Side-chain swaps in a minibinder against a DUF7792 domain-containing protein

The target is a DUF7792 domain-containing protein from the Pentapetalae, a group of flowering plants, and the sequence used may be just one of its domains. Its site is largely helical and mixes nonpolar with charged side chains. All structures and binding outcomes described here are computed, and none is measured.

Target sequence: MGEVEEKTIQDELTVTIQLADRVIKSAEEAESSKAECSEIARQVERLSKMLRSAARLATSTQWLYERPVRRIAADVTKNLDRALTLVRKCKHSGVLRQVFSITTAADFRKVLALLESSIGDLKWLVTIVDPDDINLTLLP

Starting binder, 83 residues: SELDELLEFYRRHKENPKVRAFMRDMFKEDLDYAKKLRKSGLSEEEARREMDRFQDELYRRYYEKMLALEEEVEAEEGEEGGE

Structure prediction before any mutation:
Amino acid sequence: MGEVEEKTIQDELTVTIQLADRVIKSAEEAESSKAECSEIARQVERLSKMLRSAARLATSTQWLYERPVRRIAADVTKNLDRALTLVRKCKHSGVLRQVFSITTAADFRKVLALLESSIGDLKWLVTIVDPDDINLTLLP
Amino acid sequence: SELDELLEFYRRHKENPKVRAFMRDMFKEDLDYAKKLRKSGLSEEEARREMDRFQDELYRRYYEKMLALEEEVEAEEGEEGGE
């Protein structure tokens, strides 16, 4: 039953925003790669702001842009999961950090690129949808 | 889905002005139809069903156009890279 299993777009975005908060909190608890984890937290905070903007847009239009918003949010969630996995590895300190720092740097660059791509997707969606046109969209 | 492929196409070629215009045209059609539905007097349920139907057809149509456009764009980018 599709309609029973289907979350509202607002509920889905709330879950994604909560995941972003978990990434930020985990990045703040890093004991290694602190500068890299701090940069991830900064980008995730930007992304969270964009997600909140998208949630307001989806609420005002309801079903109008639900499909593109939902699709982009799914990618954002996937990228946030990767970010969370990476920053959680930073809770280790000492020898592992020193031995694997080169590999960790490449992993951080990849995750940061994915987060920037997600921010770009959300900006593109918001830019194409004229807020003035959307203000005319509320259903009768 | 066709929307998934269209978004991946955009991501691969996001600096290409033809691709940016292509995606903008698609979403403009999306927006224009939604504005018509808002004025139609349909119930929310009816409008949602009709919007879903329209979007299925829109994304399928643009997916077919994307295949031809991608061939053109890749030829252009390959020619530039071959210099």

Each candidate makes one swap in the binder and is compared with the current lead, initially the starting design.

Under R to M at position 48, predicted affinity moves downward. In helix 3, R48 packs against target W63 and forms a salt bridge with E66. Methionine cannot supply that charge, a plausible cause, although the candidate has no reliable pose to inspect.

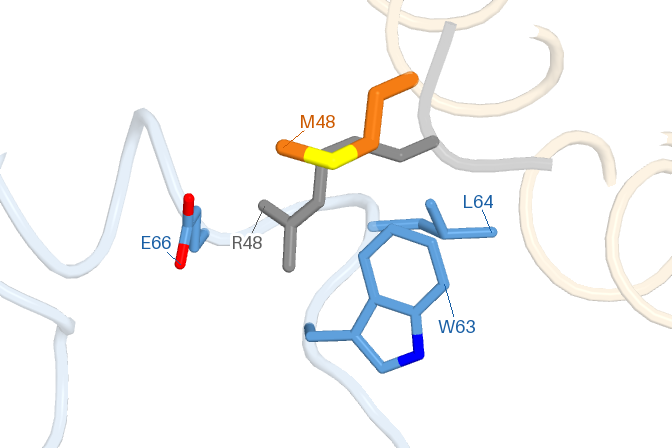
R to M at position 48 beside target W63, L64 and E66, with the old side chain gray, the new one orange and target residues blue. The close-ups each come from a single predicted structure, whose polar contacts are dashed; some don't hold up in repeat predictions, and the text doesn't count them.

With Y to M at position 59 in place, the target is predicted to be engaged less well than by the current lead. Y59, also in helix 3, lies against target R67. A flat ring may support arginine better than a flexible chain does, but the new complex is too uncertain to confirm this.

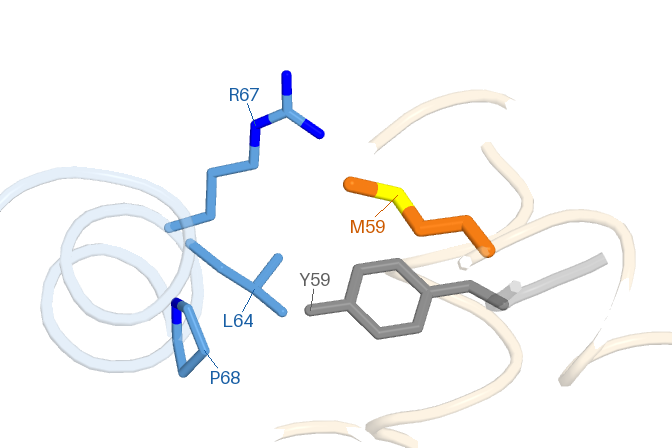
Y to M at position 59, with target L64, R67 and P68.

The computed outcome of R to F at position 38 is a loss of binding. This helix 2 arginine has no consistent target contact here, and the candidate's placement is unresolved, so contacts offer no explanation.

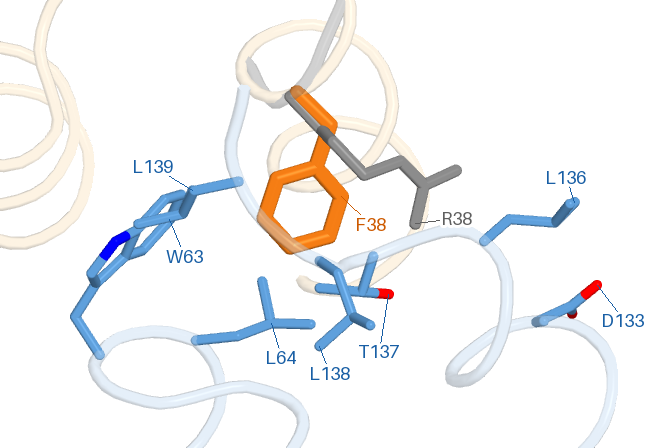
R to F at position 38, overlaid on the earlier pose, with target W63, L64, D133 and L136 to L139.

Under A to L at position 34, modelled affinity rises, and this candidate becomes the lead. In helix 2, alanine touches target L64, whereas leucine reaches Q62 and W63. The pose shifts, bringing binder D30 and L31 against target L64 and letting binder R24 hydrogen-bond to the backbone of target I128. The larger nonpolar side chain probably seats this helix better.

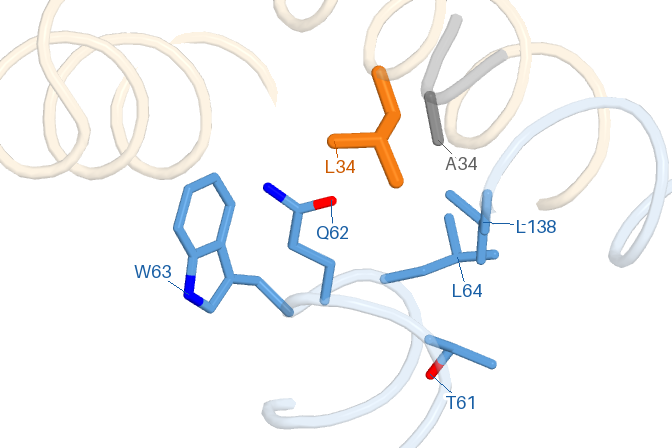
A to L at position 34, with target T61 to L64 and L138.

With Q to K at position 55, predicted engagement falls below that of the current lead. In helix 3, glutamine hydrogen-bonds to the target's L64 backbone and to R67, against which it also packs. Lysine keeps the backbone bond and touches L64 but loses R67, perhaps through repulsion between positive charges. The backbone hydrogen bonds linking binder D52 to target R67 and binder R24 to target I128 also disappear.

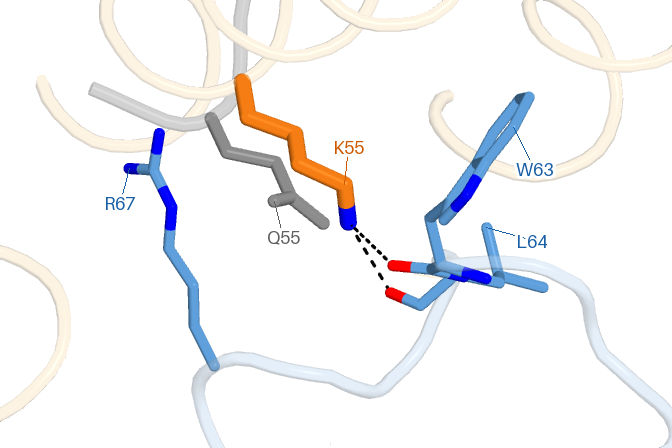
Q to K at position 55, with target W63, L64 and R67.

The predicted outcome of K to R at position 14 is a gain in binding, and the swap is kept. This loop lysine has no stable partner, while arginine packs on target G120, hydrogen-bonds to its backbone and forms a salt bridge with D121. Its broad guanidinium group can serve several partners, apparently outweighing the lost contacts of binder R24 with target I128 and binder Q55 with target R67.

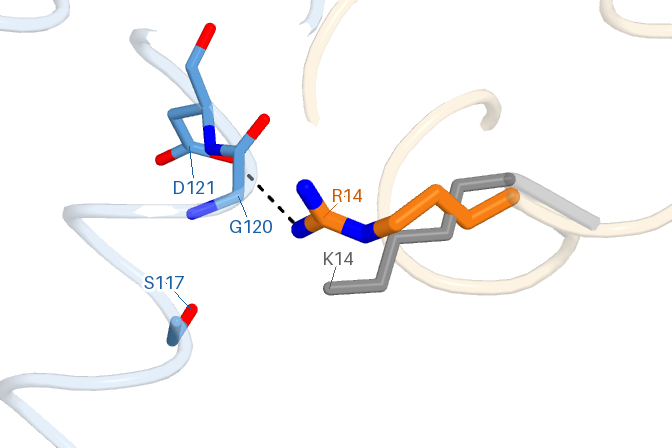
K to R at position 14, with target S117, G120 and D121.

Under M to F at position 23, computed affinity moves upward, giving a new lead. Both helix 2 residues pack against target W124, and the rigid ring may fit the tryptophan more closely. Elsewhere, binder K35 moves from target T137 to L136, while binder L31 and L3 leave target T137 and P68, respectively.

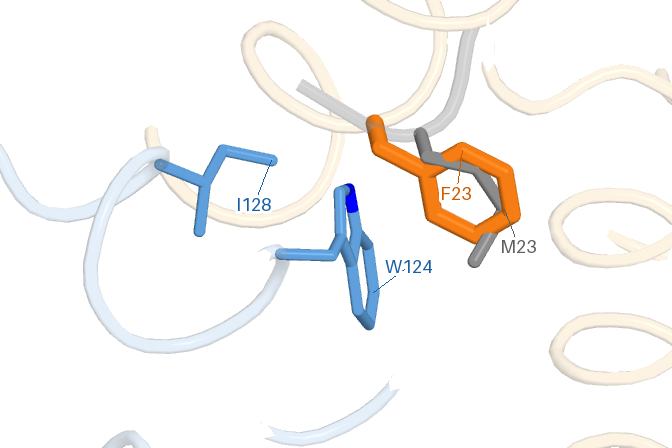
M to F at position 23, with target W124 and I128.

With R to W at position 48, the target is predicted to be engaged far worse than by the current lead, and no dependable pose emerges. Arginine sits near the like charge of target R70, yet packs on W63 and pairs with E66. Both methionine and tryptophan forfeit that pairing, suggesting that nonpolar bulk cannot replace it.

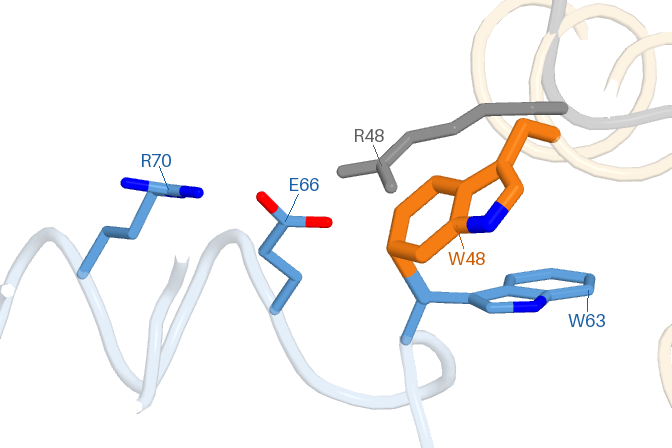
R to W at position 48, with target W63, E66 and R70.

The modelled outcome of Y to K at position 59 is a large loss of binding, again with uncertain placement. Like methionine, lysine removes the ring that rests on target R67, and its positive charge may add repulsion.

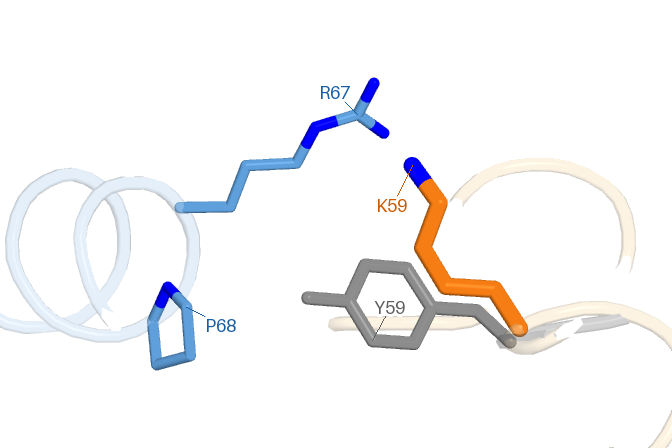
Y to K at position 59, overlaid on the earlier pose, with target R67 and P68.

Under R to A at position 11, predicted affinity declines. From helix 1, arginine forms salt bridges with target D75 and D121, whereas alanine only grazes D121. These acidic residues appear to need a long, positively charged partner.

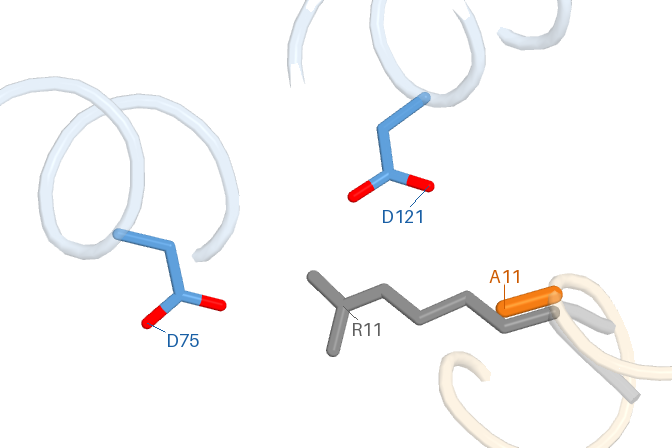
R to A at position 11, with target D75 and D121.

With Y to F at position 10, computed engagement is far poorer than in the current lead, and the binder cannot be placed with confidence. Y10, in helix 1, packs against target W124. The swap removes only a hydroxyl, which has no evident hydrogen bond to the target, so the contacts leave the drop unexplained.

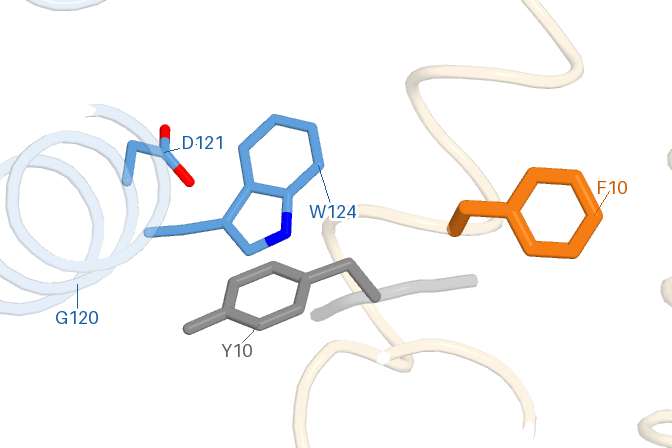
Y to F at position 10, with target G120, D121 and W124.

The predicted outcome of D to E at position 4 is weaker binding. Either acid in helix 1 packs on target R71 and forms a salt bridge with it, and binder L3 even regains target P68. The longer chain may cost more to hold in place, but the contacts show no clear cause.

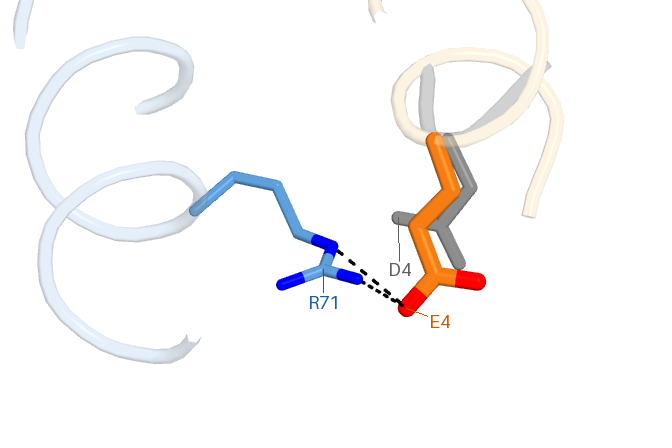
D to E at position 4, with target R71.

Under L to F at position 3, modelled affinity increases, and the swap is carried forward. Leucine in helix 1 rests on target R67, while phenylalanine lies against P68 and R71, surfaces that plausibly suit a flat ring. Binder L7 moves from target W124 to I72, and binder R14 gains a hydrogen bond to target S117. The gain comes despite binder R11 nearing the like charge of target R71, and binder K35 and R38 losing target L136 and T137.

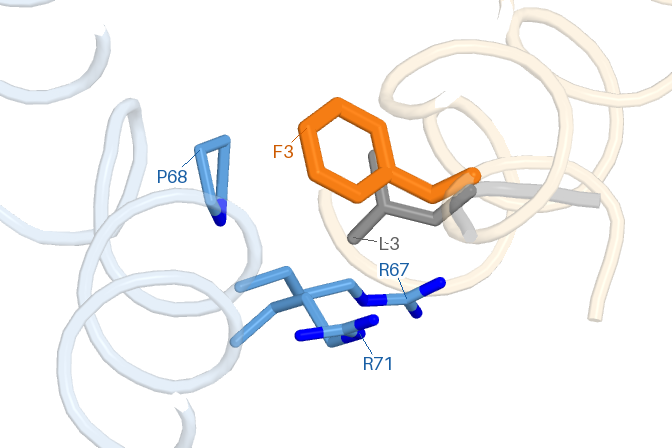
L to F at position 3, with target R67, P68 and R71.

With Y to A at position 10, the target is predicted to be engaged about as well as by the current lead, which is retained. Alanine still touches target W124. Binder R20 gains target T127 and I128, binder R14 trades target S117 for the G120 backbone, and binder M51 leaves target L64. Neither ring nor hydroxyl seems essential in this lead, which makes the phenylalanine result, obtained in an earlier one, hard to generalize.

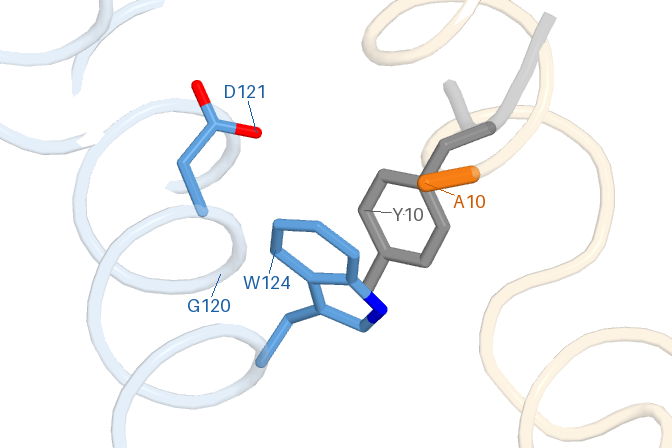
Y to A at position 10, with target G120, D121 and W124.

The computed outcome of L to D at position 31 is a large loss of binding. Leucine in helix 2 packs against target L64 and D133, while aspartate only brushes L64. A negative charge probably fits poorly between a nonpolar side chain and another acid. Contacts rearrange widely, with binder F3 and L7 gaining target W124 and binder F27 losing target L125.

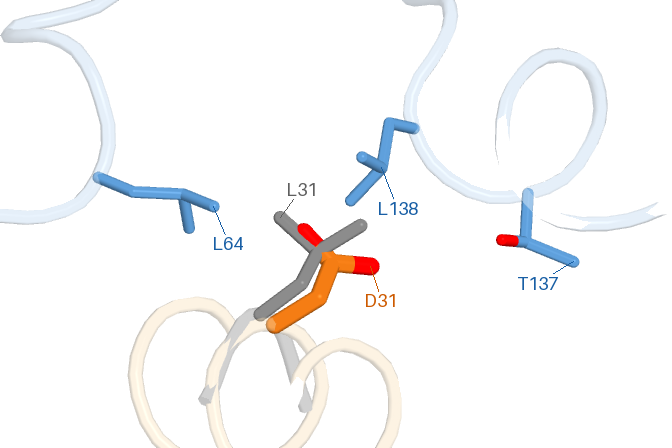
L to D at position 31, with the old binder overlaid on the new pose and target L64, T137 and L138 drawn.

Under D to E at position 56, predicted affinity falls sharply, although the salt bridge from helix 3 to target R67 survives. Binder F27 loses target P68 and L125, and binder L34 loses target L138, while binder F3 and L7 gain target W124. The longer acid may keep its partner at the expense of packing along helix 2.

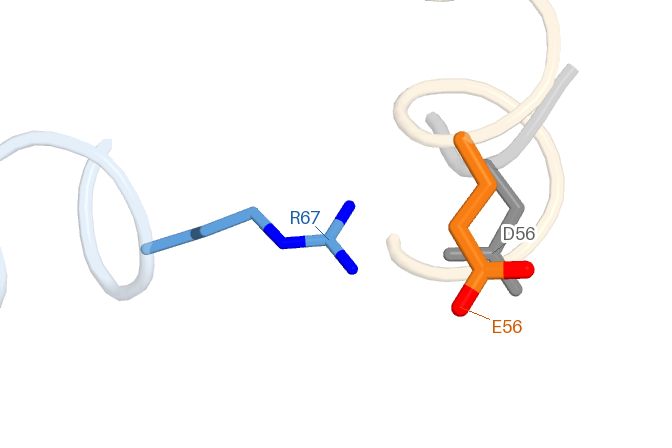
D to E at position 56, with target R67.

With F to L at position 23, modelled engagement is about equal to that of the current lead, which keeps phenylalanine. Leucine also packs on target W124, while binder R38 gains a hydrogen bond to the target's T137 backbone and binder M51 loses target L64. The earlier gain over methionine may therefore reflect nonpolar shape more than aromaticity.

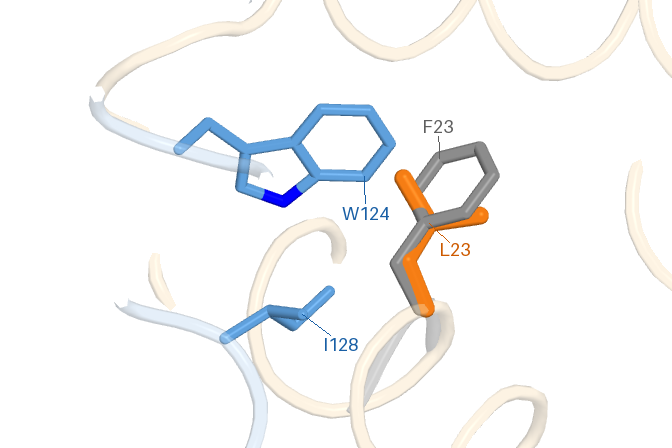
F to L at position 23, with target W124 and I128.

The best design overall combines F3, R14, F23 and L34. It is predicted to bind far better than the starting design, with a confidently modelled interface.

Final sequence: SEFDELLEFYRRHRENPKVRAFFRDMFKEDLDYLKKLRKSGLSEEEARREMDRFQDELYRRYYEKMLALEEEVEAEEGEEGGE

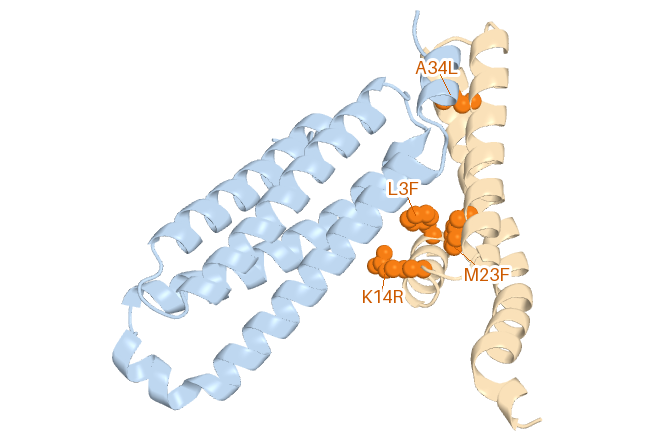
The final complex, with the target pale blue, the binder pale orange and side chains that differ from the start as orange spheres.

For this target, the predictions favor nonpolar packing flanked by well-matched charges. On the binder, this means phenylalanine at 3 against target P68 and R71, phenylalanine or leucine at 23 against target W124, and leucines at 31 and 34 along target Q62 to L64. Binder F27, though never swapped, lies centrally against target Y65, P68, W124, L125 and I128. Arginines are favored at 11 and 14 for target D75, D121 and S117, and at 48 for target W63 and E66. Target R71 is best met by the short acid D4, and target R67 by binder Q55, D56 and Y59. The predictions argue against lysine near target R67, an acid at binder position 31, longer acids at 4 or 56, and uncharged replacements at 11 or 48. They also disfavor phenylalanine at 10 and 38, for reasons the contacts do not reveal.